Researcher: The target is bacterial small ribosomal subunit protein bS16: MPVKMRLKRLGTKKRPCYRIVVADVRSPRDGQVVEEVGLYQPLTDPATIEINEEAAIKHIMNGVMPTQTVKGLLKKKGILAKIHELKSKKK

The starting nanobody, numbered sequentially like the target, is: EVQLVESGGGLVQAGESLRLSCAASGSISSDAVMGWYRQPPGKQREGVAAIVDPEHIVYAESVKGRFAISKANAKNTVYLQMNSLRPEDTAVYYCKVEQSDGDYWGQGTQVTVSS

The two are predicted to dock like this:
């Protein structure tokens, strides 16, 4: 299944802003996404990291692979630890 | 733990250039976000530039085209090349490392741009 969880840049904001999205790896960067799962603003103080935990867990448990950057954001929000615990409890 | 040491600040004339350096020591994770912030006199600290990853390097609109952030991984060093400096770039500049165990800040280095 060729979908990834990746950053999608928003083009018109005063500050750099990304959506965290699930999208087909072959889709154009400004193309359709499967689902938006979060928001990342790297230059705010503190940096803004907002992730829909339930949606992110759902997609990753279904085999969606995050990019290294998104993986770091998930780790910072504690979501990777929760996913690891959930995978340890699966048959 | 991460410790950050900034250098390269100083007093320059408008239109001149400066290069800031930030040497990081300790464990820097591969997913760390490295960047520069600044605090102008009497104003809130604001983001200037960040290396989110090699594909996502970002700048504040006010510095885009004039400033360039880069990283020397072998030295754990982040640079900010500041060209075409203006008086409004006057601020204390801070290096920041953001990773899963927390945010780390340098001590700050003063940059003053006279007209």

Modeller: All structures and outcomes here come from comparing predictions, not from measurements.

Researcher: Which way does affinity move with D31V/V52M/S100M in the binder?

Modeller: Sharply downward, in the prediction. Residue 31 moves from the target's G72 to Q68, while M100 still rests on target K75. M52 keeps target Y40 but trades P42 for Y18 and T69. Methionine may fit that patch poorly, though no mutation is tested alone.

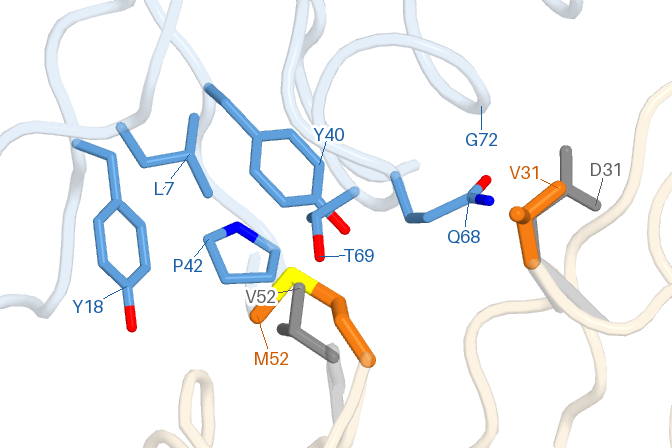
V52M and D31V, with old side chains gray and new ones orange, among blue target residues including Y18, Y40, P42 and Q68. Throughout, dashed lines are the polar contacts of just the one model drawn; some don't hold up in repeat predictions, and the text doesn't count them.

Researcher: Evaluate the effect of V52L/V58I/Q99M on affinity.

Modeller: Predicted affinity decreases. L52 leaves the target's Y40 and P42 for Y18, I58 adds target C17, and M99 makes little contact. The binder shifts, and its Y37 loses a hydrogen bond to target T44's backbone and packing against D45, which may outweigh the gains.

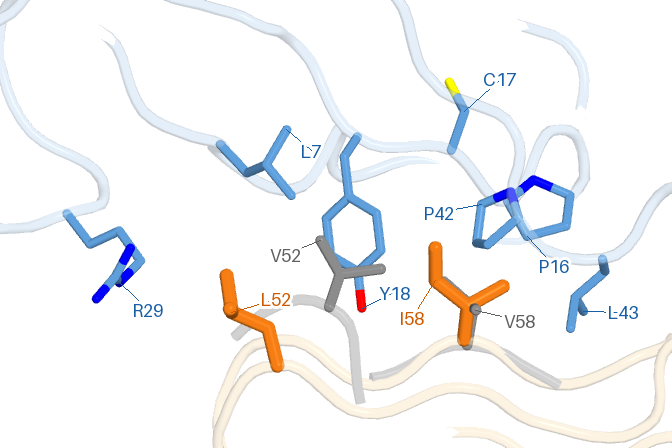
V58I and V52L near target C17, Y18 and P42, with the old binder overlaid on the new pose.

Researcher: Does D53N/Q99L bind more tightly than the current lead, still the starting design?

Modeller: No, less tightly, as modelled. Binder D53 hydrogen-bonds to target T69, whereas N53 finds no lasting partner. Residue 99 only grazes target K76 either way, so losing the bond to T69 is a plausible cause.

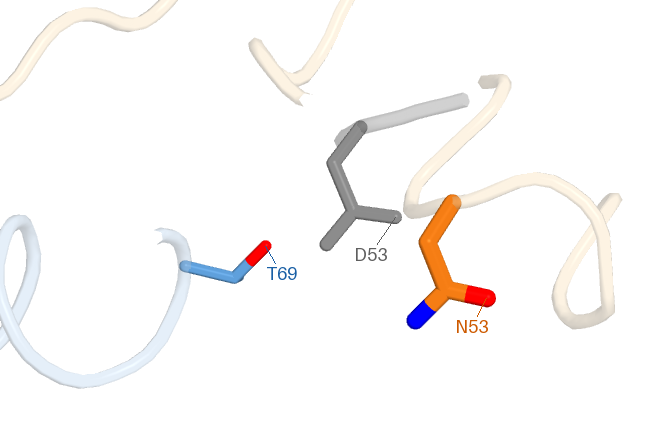
D53N beside target T69.

Researcher: Predict the consequence of I57Y/Y59L for target engagement.

Modeller: Probably weaker engagement, according to the model. Y57 loses isoleucine's faint contact with target R9, and residue 59 still just brushes target P16 and L43. These marginal contacts don't explain the decline.

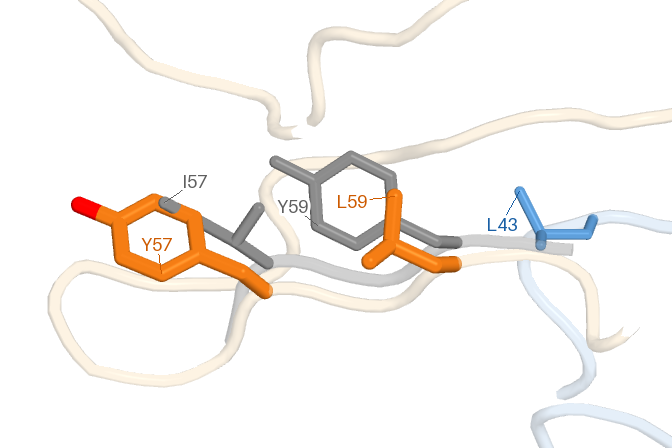
Y59L and I57Y with target L43.

Researcher: Does E98I/D103A make this a better binder?

Modeller: No, it is predicted to be far worse, with no reliable placement on the target. Both original acids form salt bridges with target K76. Nonpolar replacements cannot balance that lysine's charge, so this candidate probably loses an anchor.

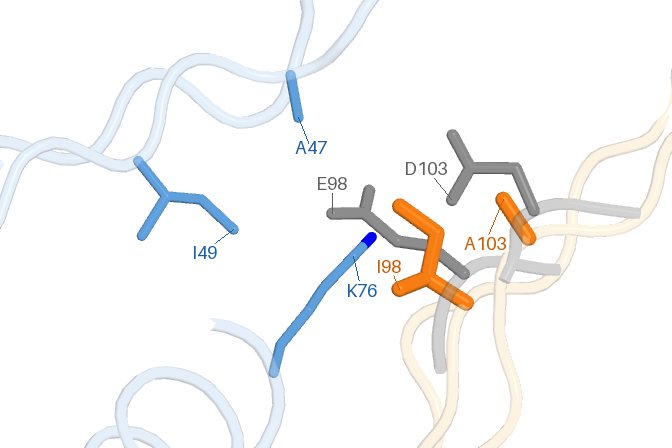
E98I and D103A laid onto the earlier pose, near target A47, I49 and K76.

Researcher: Where does affinity go with Y59W/D103N?

Modeller: Downward, by prediction. W59 stays peripheral despite its size. N103 hydrogen-bonds to target K76 in place of the salt bridge, and binder Q99's backbone also bonds to that lysine. Neutral partners may be a poor substitute for charge, though tryptophan could contribute.

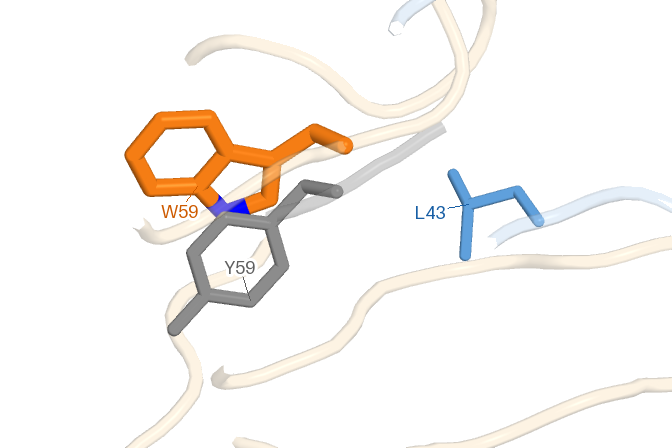
Y59W beside target L43.

Researcher: How does D31Y/V52S/S100A affect affinity?

Modeller: Computed affinity decreases greatly. Residue 31 exchanges target G72 for Q68, and A100 retains target K75. Small, polar S52 gives up valine's packing against target Y40 and P42, suggesting that those rings need a hydrophobic partner.

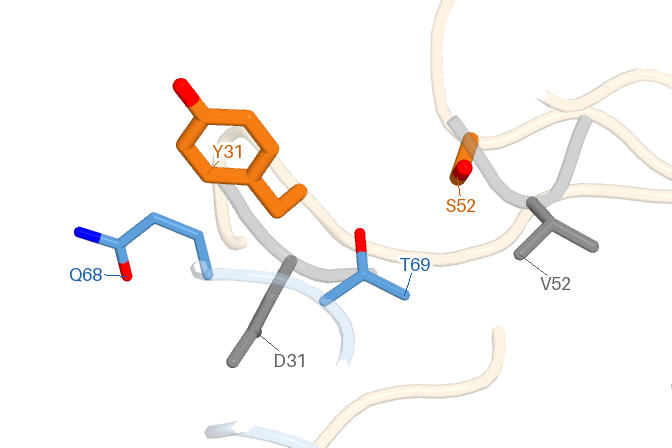
D31Y and V52S near target Q68 and T69, with the old binder overlaid on the new pose.

Researcher: Is D53R/K96R a tighter binder than the current lead?

Modeller: No, it is expected to bind far less tightly, and no dependable pose emerges. Binder K96 originally only skims target A47. D53R replaces target T69's hydrogen-bond partner with a long, positive side chain, a possible cause that I can't confirm without a pose.

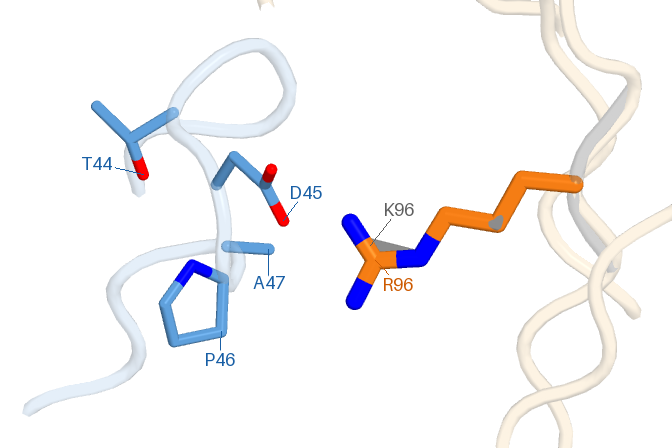
K96R laid onto the earlier pose, near target T44, D45, P46 and A47.

Researcher: What would H56Q/E98I do to engagement?

Modeller: Probably weaken it, by prediction. Q56 keeps histidine's packing on target L7 and Y18 and adds hydrogen bonds. However, I98 touches target K76 without the salt bridge, and binder Y37 and D53 lose their hydrogen bonds to target T44 and T69, respectively. The gains apparently fail to compensate.

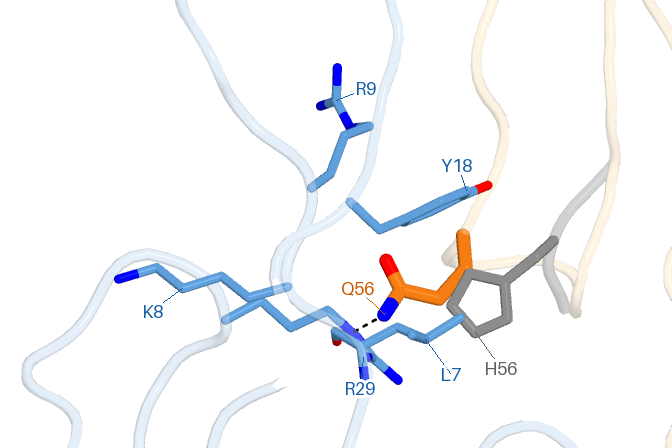
H56Q among target L7, R9, Y18 and R29.

Researcher: Does H56N/Q99D improve the binder?

Modeller: No, the prediction is much worse. N56 keeps target Y18 but moves from L7 to R9, while residue 99 drifts from the fringe of target K76 toward Q68 and G72. The binder repositions, again costing its Y37 the contacts with target T44 and D45.

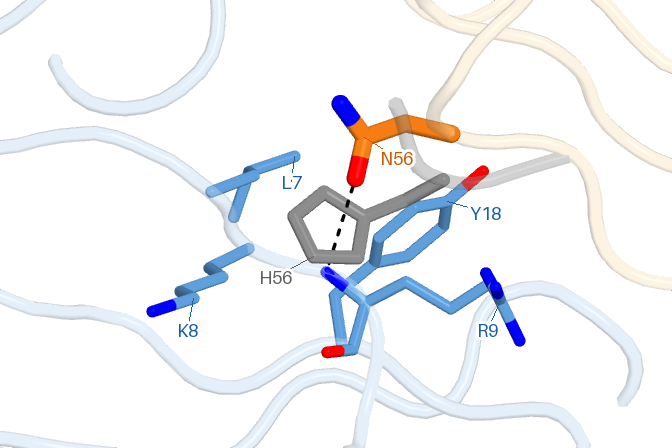
H56N near target L7, R9 and Y18, with the old binder overlaid on the new pose.

Researcher: In which direction does V58P/Y59H move affinity?

Modeller: Upward, in the prediction, and this candidate becomes the current lead. V58 lies against target P16, Y18, P42 and L43, whereas P58 keeps only P16, and H59 remains marginal. The contacts don't explain the gain. Proline restricts the backbone and might steady this segment, but that is conjecture.

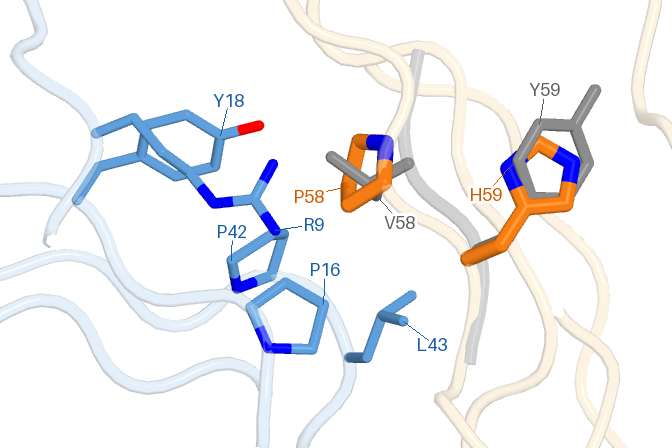
V58P and Y59H near target P16, Y18, P42 and L43.

Researcher: Evaluate V33I/V52I/H59Y on that new lead.

Modeller: Predicted affinity increases, making this the current lead, with P58 retained and Y59 restored. I33 packs against target Y40, which valine hardly reaches, and I52 adds target Y18 while keeping Y40 and P42. Binder P58 now also meets target Y18 and P42, while Y59 stays peripheral. Isoleucine keeps valine's branching near the backbone and adds a carbon, plausibly filling space against these rings.

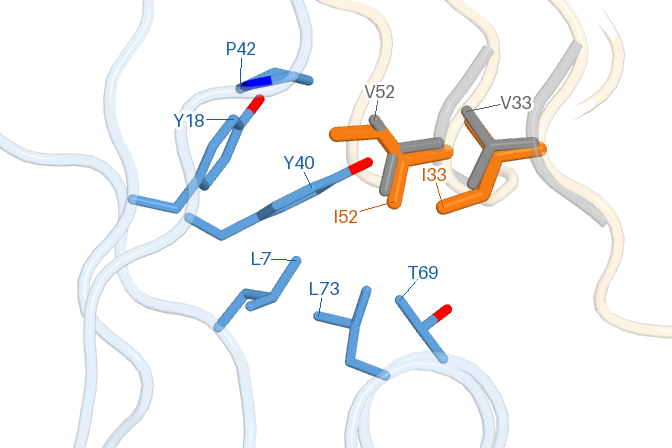
V52I and V33I with target Y18, Y40 and P42.

Researcher: Does I52L/P58I/Q99T bind more tightly than this lead?

Modeller: No, much less tightly in the prediction. L52 abandons target Y40 and P42, lying against L7 and Y18. I58 touches more of the target than proline does, and T99 very little. The binder shifts and its Y37 loses target T44. Leucine's different branching may matter, although both L52 candidates also carry I58 and a mutation at 99.

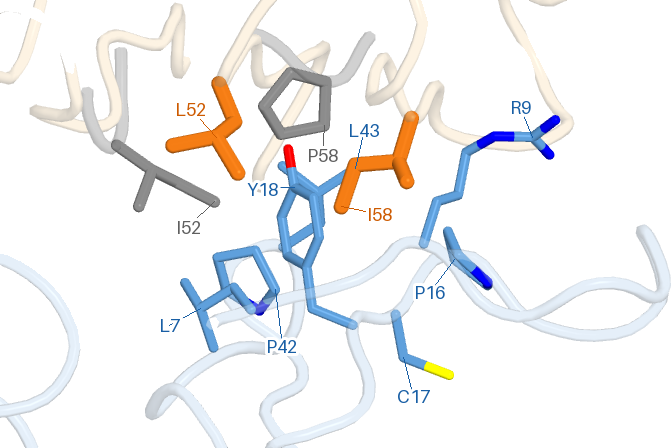
P58I and I52L among target L7, P16, Y18 and P42.

Researcher: What do you expect for engagement with D53S/Y59P?

Modeller: I expect much weaker engagement, and there is no trustworthy pose. Serine may be too short to replace aspartate's hydrogen bond to target T69, and proline could distort the backbone at the otherwise peripheral position 59. Their effects can't be separated.

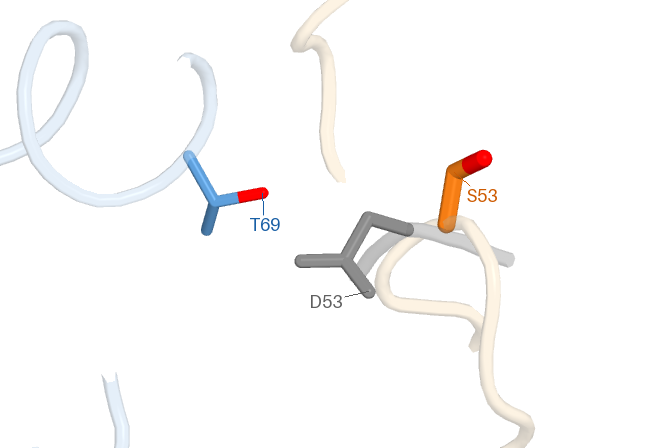
D53S beside target T69.

Researcher: Is the binder better with S30H/D31Y/Y59W?

Modeller: No, it is modelled as far worse. In the lead, S30 hydrogen-bonds to target Q68 and D31 rests against it. Both contacts disappear as the binder moves, with Y31 reaching target R19, G38 and N52. W59 has no stable contact, and binder Y37 loses packing on target T44 and D45. The bulkier loop may favor a poorer orientation.

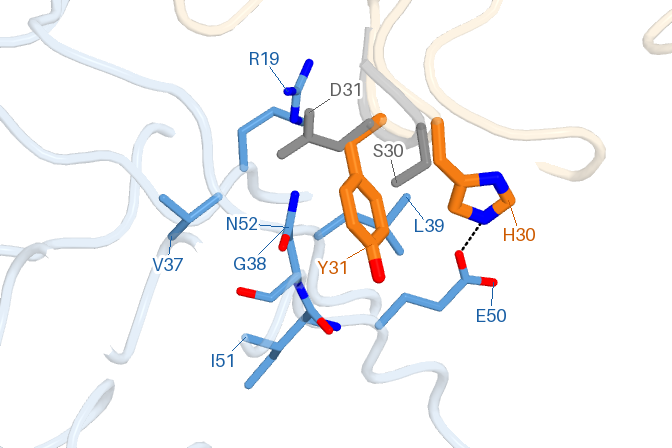
D31Y and S30H near target R19, G38, E50 and N52, with the old binder overlaid on the new pose.

Researcher: Which way does D53N/E55N/S100I take affinity?

Modeller: Steeply downward, by prediction. N53 keeps the hydrogen bond to target T69 this time, I100 still meets target K75, and N55 loses only a glancing contact with target R29. Elsewhere, binder I33 loses packing on target Y40, and binder Y37 on target L43 and T44. Removing acids may also reduce attraction to this basic protein.

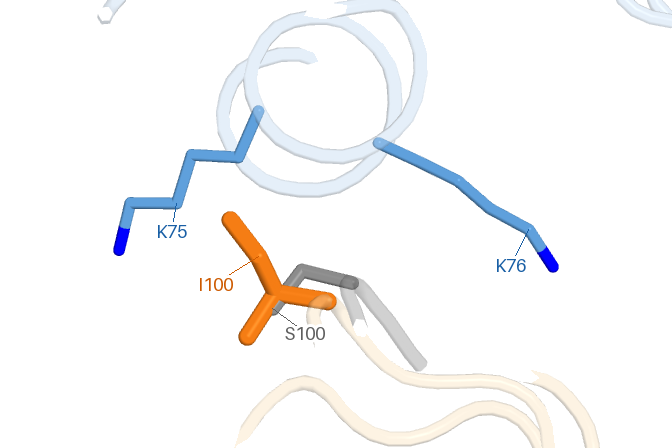
S100I beside target K75 and K76.

Researcher: Evaluate the effect of I52V/P58Y/Q99Y on affinity.

Modeller: Predicted affinity decreases greatly, and the binder cannot be placed with confidence. In the lead, I52 packs against target Y18, Y40 and P42, P58 meets target P16, Y18 and P42, and Q99 hardly touches the target. Valine at 52 is tolerated in earlier leads, so the tyrosines are likelier causes. Y58 may be too bulky for proline's place, but no pose is available to confirm that.

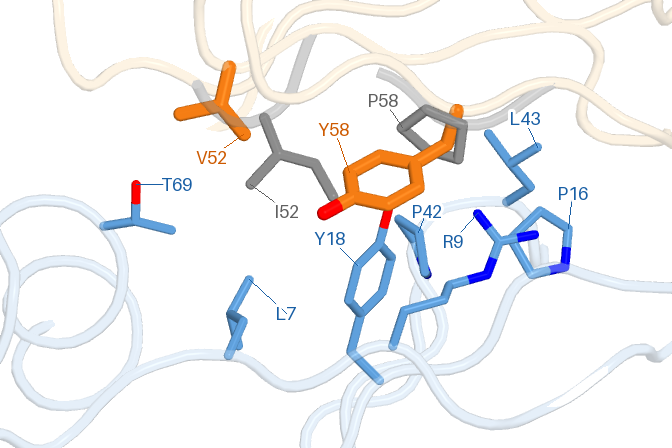
P58Y and I52V laid onto the earlier pose, near target P16, Y18, P42 and L43.

Researcher: Which design is best overall?

Modeller: The starting nanobody with V33I/V52I/V58P, which has better predicted binding and a confidently modelled interface: EVQLVESGGGLVQAGESLRLSCAASGSISSDAIMGWYRQPPGKQREGVAAIIDPEHIPYAESVKGRFAISKANAKNTVYLQMNSLRPEDTAVYYCKVEQSDGDYWGQGTQVTVSS

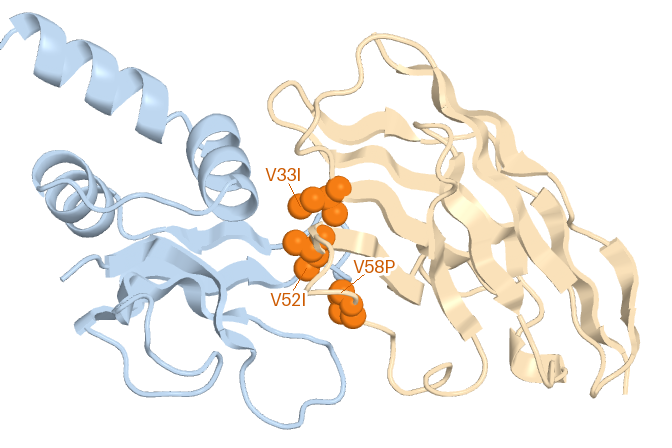
The final complex, with the target pale blue, the binder pale orange and the V33I, V52I and V58P side chains as orange spheres.

Researcher: What does this target want from a binder?

Modeller: The predictions favor compact hydrophobic side chains against the target's P16, Y18, Y40 and P42, supplied by binder I33, I52 and P58, with H56 alongside on target L7 and Y18. The mutations arrive in combinations, so none earns sole credit.

They also favor acids at binder 98 and 103 for target K76, aspartate at 53 for target T69, and the small polar S30 and D31 beside target Q68. The binder's framework contributes too: Y37 and G47 hydrogen-bond to the backbone of the target's P42 to T44 loop, while binder R45 and W105 meet target D45 through charge and packing.

The predictions disfavor candidates that remove those acids, enlarge residues 30 and 31, or put leucine, methionine or serine at 52. They also disfavor new contacts that come at the cost of pulling binder Y37 away from target T44.